# Side-chain swaps in a minibinder against a bacterial deoxynucleoside kinase

The target was a bacterial deoxynucleoside kinase.

Target sequence: MAELVMTSPTRHFIALAGNIGAGKSTAAKIIARHFGCELFHEPVVDNRFLRDYYGDMTRWSFTLQMEFLLRRVEHHGQIDRMRASCVQDRTLIEDPEIFAKYLHGLGHMTDNELDLYFDFFKRFNHTIRQPNKVILLHTPDTRVLLKRIAERGREEERGITTDFLRGLNGYYETFAQVARRKYNLDVLEIDVTSRDFRSGQERKRFLEEVAEFIHRDLARNEELPLAMDSEAD

Starting binder sequence: MDDDEEKEAEKKILLEINKKFAKAFKKMEYSENAEKMVRELMELLKELKERYGDEDDEEFDELLKEFEDLDAYMRYLRRRRRRR

The two are predicted to dock like this:
């Protein structure tokens, strides 16, 4: 599997975008398994640090954003060296364009802190390999997101309020335009309001949408390795 | 809060975070993008020294030296790859 991907002349970098609870982790695993991609999970941070963050966002927001940026640099260093196709759980650009801007708008980051954060982000983003395909999982119904967060029961997410999640969701409503226009990224938008990727039927439908998206910009003689071709599955 | 106090707090965070960046780069396998990242961050740190540091700021100078050593190390790794 990995050897076939490593010999392909076309190496894909697929990234998932979406709010907390949108199903990115499940979707990333499904794509990675079906197409034989290397999976890069969302960066892991200490549960205690996240608890402190949700308890005092003004104190911790800038520090948390910089810690996530550090983890992103490490991940992108690995992705840059990766010979196989890969799937990344959460885009880098969500960090500044959604989370940092939202936290700043709430007063949890000062103007100087936002400017500093963007100085670092721009320098790193300029040097990294960009995803050639971005898949945005989005729902206008934040109750769906809250239900999914509650079902997975992560301790570090106990501090997330309905209002915080709704505010984030507002930024996701324009994310595809930002990604396309400001960052020149190719984006597929998928409404996940009534979709459950744990269902075999929905998984198949999702994979067909992804395969069509991946192939629409490929040269006619360049395809994903056989293990990643949804038609062979 | 006093603007000077906020600036000093921001400086402390910037120094701590960039020490973490330096450690991360020391552990990374070589790539052209990692080498570029080290250089871009080194240039940003020079700009930040002008905004937050004194002319003879030892903390910024020490951090900049770490990044200069990293850059030299990355060049060394790059040359080894070409000879293979």

Nothing was measured in the laboratory: every structure and every effect on binding was computed.

## Leucine 44 to glutamine

Under the swap of leucine 44 to glutamine, predicted affinity fell far below that of the starting design. Leu44, in the binder's second helix, had rested against the target's Asp119, Phe120 and Arg123, whereas the variant could not be placed reliably. Glutamine probably gave up nonpolar packing without supplying a strong interaction in return.

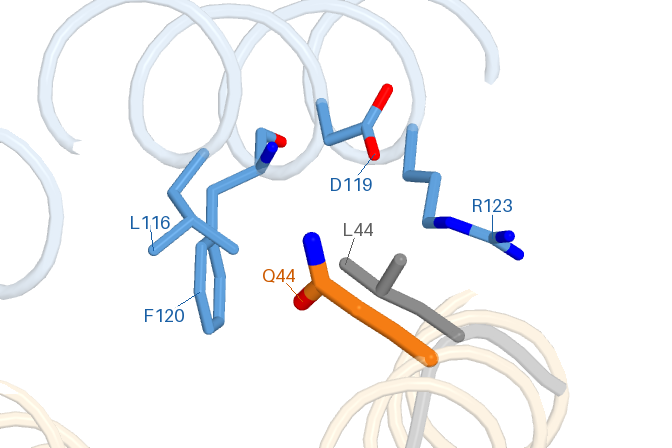
Leucine 44 (gray) to glutamine (orange), with the target's Leu116, Asp119, Phe120 and Arg123 in blue. Here and below, any dashes link polar atoms that lie close in one sampled model; a bond that most other predictions lack is treated as absent in the text.

## Glutamate 40 to threonine

Carrying glutamate 40 to threonine, the binder was severely impaired in modelled binding relative to the running best. Glu40, in the second helix, had formed a salt bridge with the target's Arg123 and lain against its His126 and Thr127. No dependable complex emerged with threonine, which is uncharged and was presumably too short to cover that patch.

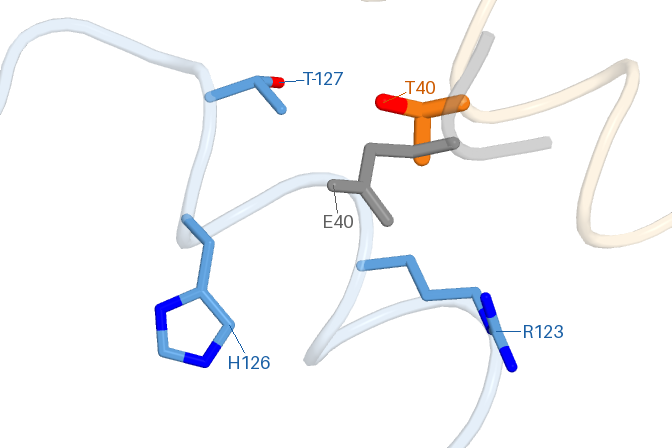
Glutamate 40 to threonine, beside the target's Arg123, His126 and Thr127.

## Aspartate 61 to asparagine

Aspartate 61 to asparagine was predicted to be an affinity-reducing change. Neither residue at this third-helix position made steady contact with the target. Elsewhere, binder Ser31 lost its hydrogen bond to target Asp80, and binder Arg51 its salt bridge to target Asp119. The contacts did not explain how the swap reached those sites.

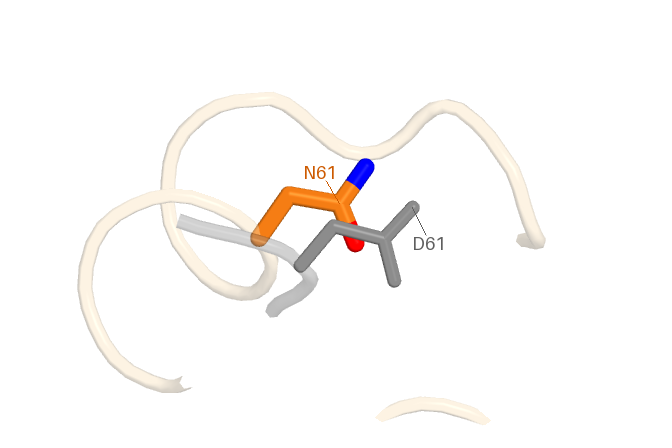
Aspartate 61 to asparagine, with no target residue near enough to be drawn.

## Glutamate 10 to aspartate

With the swap of glutamate 10 to aspartate, computed affinity dropped sharply. Glu10, in the first helix, had only grazed the target's Thr110, Asn112, Glu113 and Leu116, yet the variant had no trustworthy placement. Aspartate keeps the charge on a shorter side chain, and such faint contacts left the size of the loss unexplained.

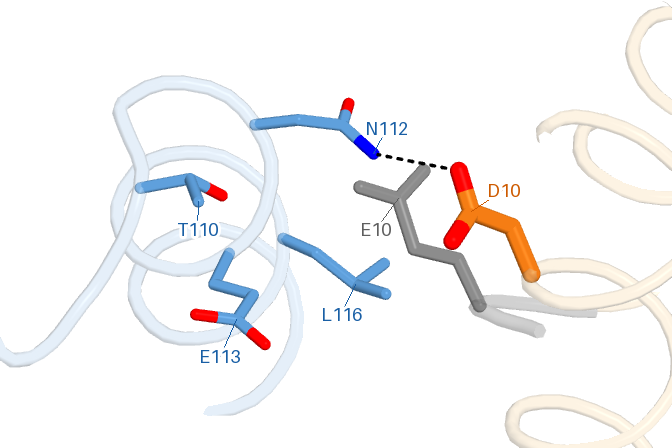
Glutamate 10 to aspartate, near the target's Thr110, Asn112, Glu113 and Leu116.

## Serine 31 to arginine

A binder bearing serine 31 to arginine was expected to bind far more weakly than the running best. From a binder loop, Ser31 had hydrogen-bonded to the target's Asp80 and touched its Arg81. Arginine left the binding mode uncertain. Although it could in principle pair with the aspartate, repulsion from target Arg81 may have prevailed.

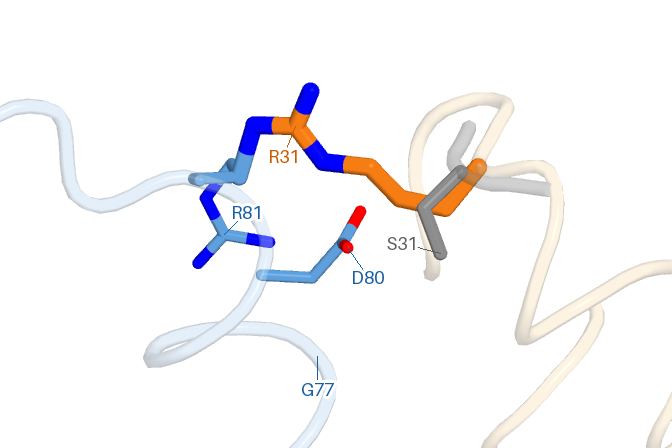
Serine 31 to arginine, facing the target's Gly77, Asp80 and Arg81.

## Methionine 37 to valine

Methionine 37 to valine was a strongly affinity-reducing change in the modelled complex. Met37 had extended from the second helix to the target's Phe124, Thr127 and Ile128. Valine kept Phe124 and met target Val73, but no longer reached the others. Binder Lys20 also lost its packing against target Glu67, and binder Ser31 its hydrogen bond to target Asp80. A short, branched side chain seemed unable to fill the space that flexible methionine had occupied.

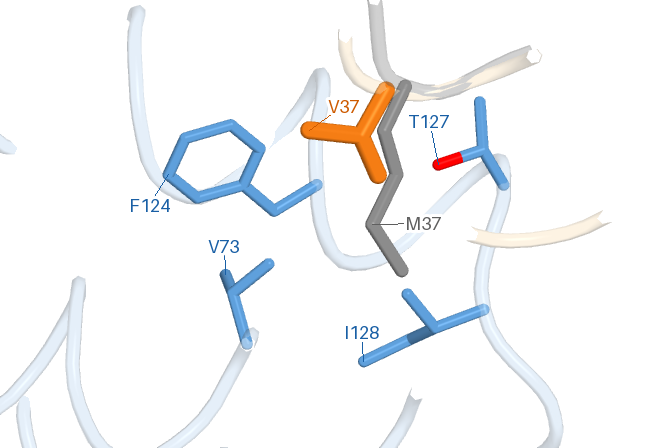
Methionine 37 to valine, among the target's Val73, Phe124, Thr127 and Ile128.

## Phenylalanine 21 to histidine

Under phenylalanine 21 to histidine, predicted affinity went down steeply. Phe21, in the first helix, had sat in a hydrophobic patch formed by the target's Met66, Leu70, Phe120 and Phe124. The variant yielded no convincing bound structure. Histidine's smaller, more polar ring is costly to bury without hydrogen-bond partners, and probably suited these surroundings poorly.

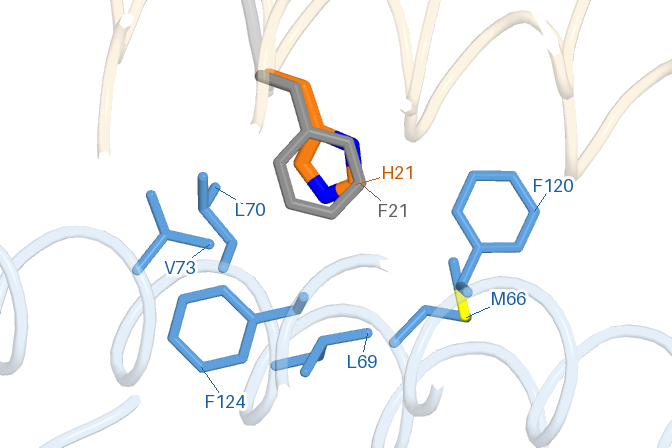
Phenylalanine 21 to histidine, with the target's Met66, Leu69, Leu70, Val73, Phe120 and Phe124.

## Glutamate 43 to aspartate

Carrying glutamate 43 to aspartate, the binder was greatly impaired in computed binding. Glu43 had merely brushed the target's Arg123, so its contacts did not account for the variant's lack of a reliable fit. Aspartate favors helices less than glutamate does and may have unsettled the binder's second helix.

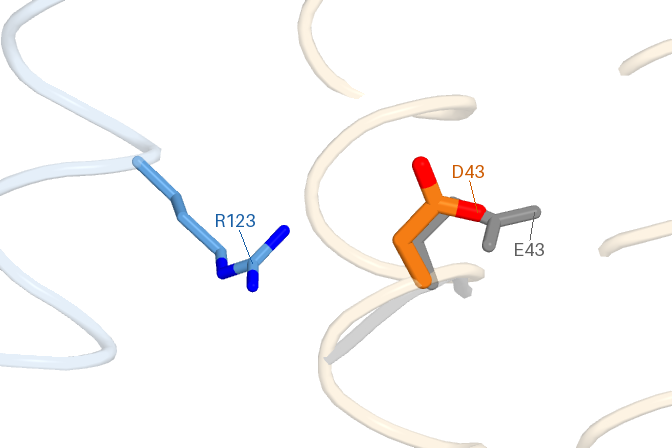
Glutamate 43 to aspartate, near the target's Arg123.

## Serine 31 to tryptophan

Serine 31 to tryptophan was predicted to be roughly affinity-neutral. Like serine, tryptophan hydrogen-bonded to the target's Asp80 and touched its Arg81, and it also spread over target His76, Gly77 and Asp80. Binder Asn33, however, stopped packing against Asp80, perhaps cancelling the gain. The site appeared to tolerate bulk without rewarding it, and the starting design remained the running best.

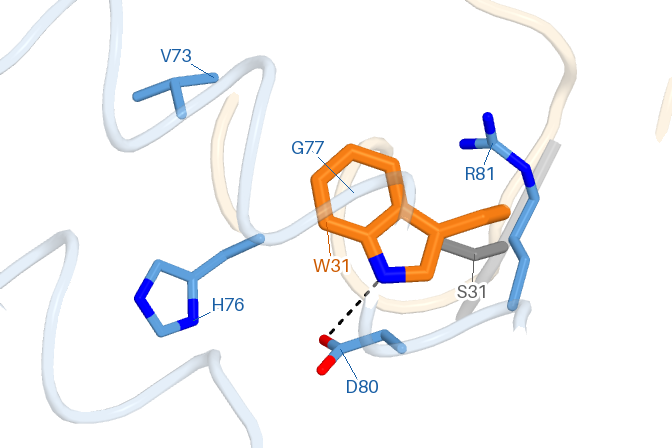
Serine 31 to tryptophan, beside the target's Val73, His76, Gly77, Asp80 and Arg81.

## Leucine 41 to phenylalanine

Under leucine 41 to phenylalanine, predicted affinity rose greatly. Leu41, in the second helix, had contacted the target's Phe120 and Phe124; phenylalanine kept both and also reached target Val73. The larger ring probably filled this hydrophobic patch more completely while offering its phenylalanines an aromatic partner.

Contacts along the binder's first helix shifted as well. Phe21 exchanged target Phe124 for Leu69 and Val73, and binder Ile17 gained packing against target Glu67, while binder Lys20 and Ala24 lost theirs against target Glu67 and Glu74, respectively. The swap was carried forward in the new running best.

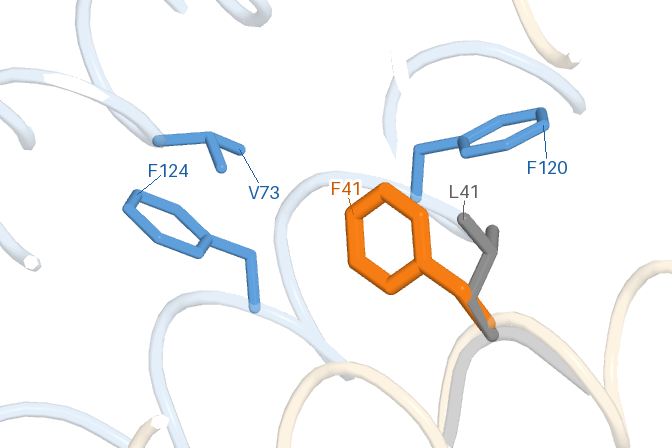
Leucine 41 to phenylalanine, with the target's Val73, Phe120 and Phe124.

## Leucine 48 to lysine

With leucine 48 to lysine added, the binder fell behind the running best in modelled binding. Leu48, in the second helix, had leaned on the target's Phe120. Lysine instead lay along target Leu116 and Asp119, forming a salt bridge with the latter. Binder Phe21 also parted from Phe120, binder Met28 left target Gly77, and binder Arg51 lost a hydrogen bond to target Asn112. The new ion pair apparently did not repay the lost packing around Phe120.

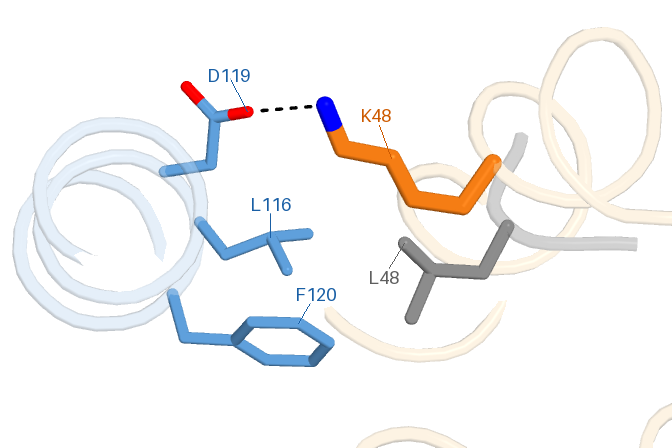
Leucine 48 to lysine, beside the target's Leu116, Asp119 and Phe120.

## Tyrosine 52 to isoleucine

Tyrosine 52 to isoleucine was computed to be an affinity-reducing change. Tyr52, in the second helix, had hydrogen-bonded to the target's Asn112 and covered its Leu116; isoleucine made no lasting contact. Binder Leu48 picked up Leu116, but binder Glu10 and Arg51 lost their hydrogen bonds to Asn112, and binder Met28 its contact with target Gly77. Tyrosine's reach and hydroxyl group may have supported a small polar network that isoleucine could not.

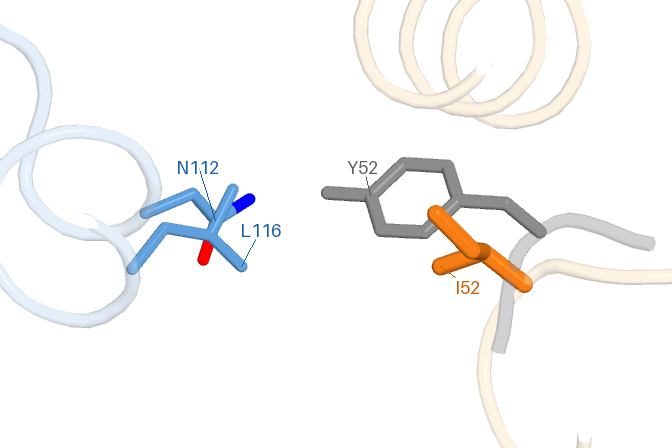
Tyrosine 52 to isoleucine, near the target's Asn112 and Leu116.

## Leucine 48 to isoleucine

Under leucine 48 to isoleucine, expected affinity held about steady. Isoleucine preserved the contact with the target's Phe120, although binder Met28 again left target Gly77. Taken with the lysine trial, this suggested that nonpolar contact with Phe120 mattered more than the exact branching of the side chain. The swap was not kept.

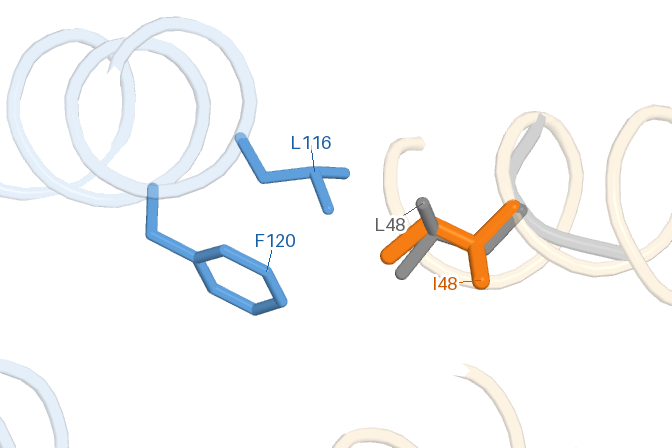
Leucine 48 to isoleucine, with the target's Leu116 and Phe120.

## Lysine 20 to aspartate

Carrying lysine 20 to aspartate, the binder was predicted to bind far less well than the running best. Lys20, in the first helix, had formed a salt bridge with the target's Glu67 and lain against its Leu70. Aspartate paired with target Arg48 instead, and the binder's Ile17, Met28 and Phe41 lost touch with the target's Glu67, Gly77 and Val73, respectively. A short acid probably could replace neither lysine's attraction to Glu67 nor the packing of its long carbon chain.

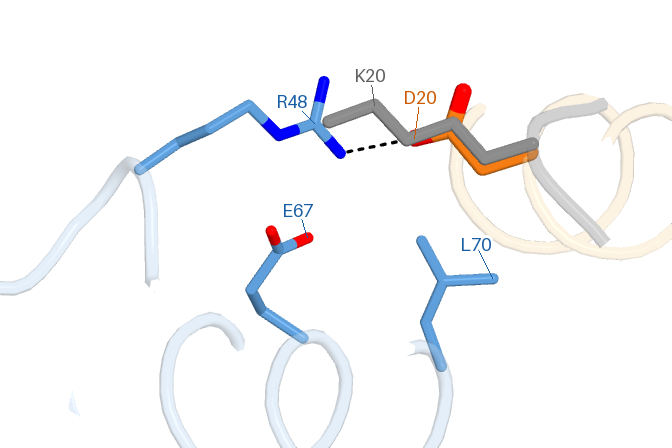
Lysine 20 to aspartate, among the target's Arg48, Glu67 and Leu70.

## Leucine 44 to glutamate

Leucine 44 to glutamate was an affinity-enhancing change in the modelled complex. Glutamate retained leucine's packing against the target's Phe120 and Arg123 and added a salt bridge to Arg123, while packing against target Asp119 gave way to a close approach of like charges. Binder Leu14 gained contact with target Phe62, and binder Glu40 both met target His126 and hydrogen-bonded to it.

The gains seemingly outweighed the repulsion. Charge might also explain the contrast with similarly shaped but neutral glutamine, although that swap had been tried before the binder acquired Phe41. Glu44 joined Phe41 in the running best.

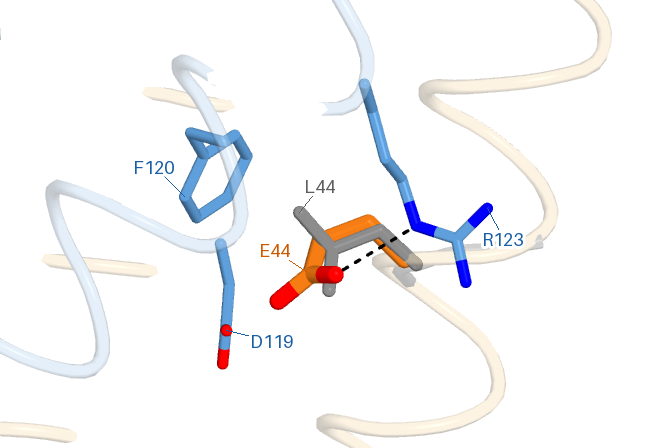
Leucine 44 to glutamate, beside the target's Asp119, Phe120 and Arg123.

## Serine 31 to threonine

With serine 31 to threonine, computed affinity stayed about level. In the running best, Ser31 no longer held any steady contact with the target. Threonine touched the target's Asp80 and Arg81, while binder Glu10 came near the like-charged target Glu113, possibly offsetting the added packing. Serine was retained.

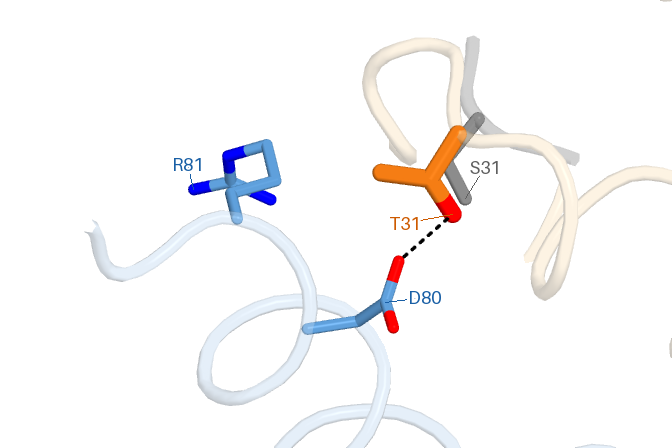
Serine 31 to threonine, facing the target's Asp80 and Arg81.

## Methionine 37 to glutamine

Bearing methionine 37 to glutamine, the binder was heavily impaired in predicted binding. Met37 had rested on the target's Phe124 in the running best, and the variant could not be positioned with confidence. Glutamine approaches methionine's length but is polar, whereas valine had been nonpolar but short, so the position seemed to need both reach and hydrophobicity.

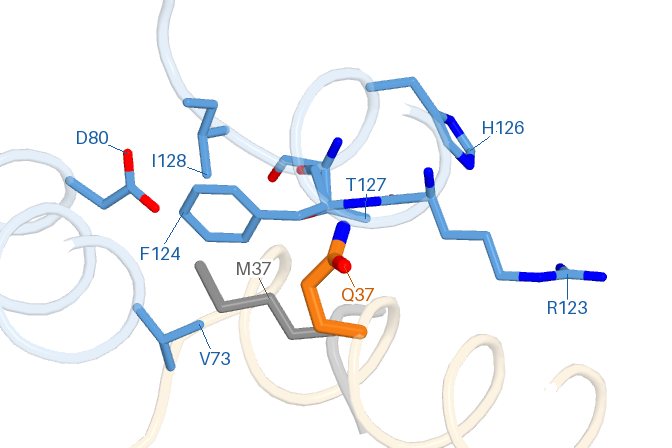
Methionine 37 to glutamine, overlaid on the earlier design's pose, with the target's Val73, Asp80, Arg123, Phe124, His126, Thr127 and Ile128.

## Leucine 41 to phenylalanine with leucine 44 to glutamate

The best design overall carried these two swaps. Its complex was modelled with confidence, and it was predicted to bind far better than the starting design.

Final binder sequence: MDDDEEKEAEKKILLEINKKFAKAFKKMEYSENAEKMVREFMEELKELKERYGDEDDEEFDELLKEFEDLDAYMRYLRRRRRRR

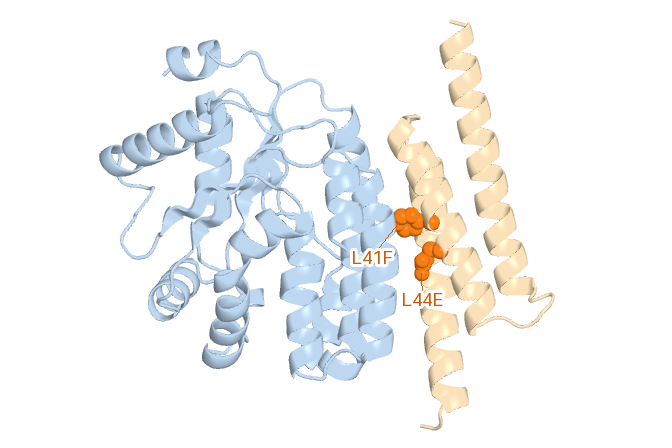
The final complex, with the target pale blue, the binder pale orange, and the binder's Phe41 and Glu44 as orange spheres.

Above all, the predictions favored close nonpolar packing on the target's Met66, Leu70, Val73, Phe120 and Phe124. On the binder, this meant phenylalanine at 21 and 41, methionine at 37, and leucine or isoleucine at 48. The binder's Ile13, Leu14 and Ile17 extended that surface, though they were never varied.

Around this core, the predictions favored long side chains with complementary partners: binder Lys20 for target Glu67, binder Glu40 and Glu44 for target Arg123, and binder Tyr52 for target Asn112 and Leu116. Binder position 31 accepted serine, threonine or tryptophan, but not arginine.

They disfavored polar residues at binder positions 21, 37 and 48, a neutral amide at 44, charge reversal at 20, and shorter side chains at 37, 40 and 52. Even conservative swaps at 10, 43 and 61, which had little or no target contact, reduced modelled affinity. A new salt bridge accompanied a predicted gain only where the hydrophobic packing around it survived.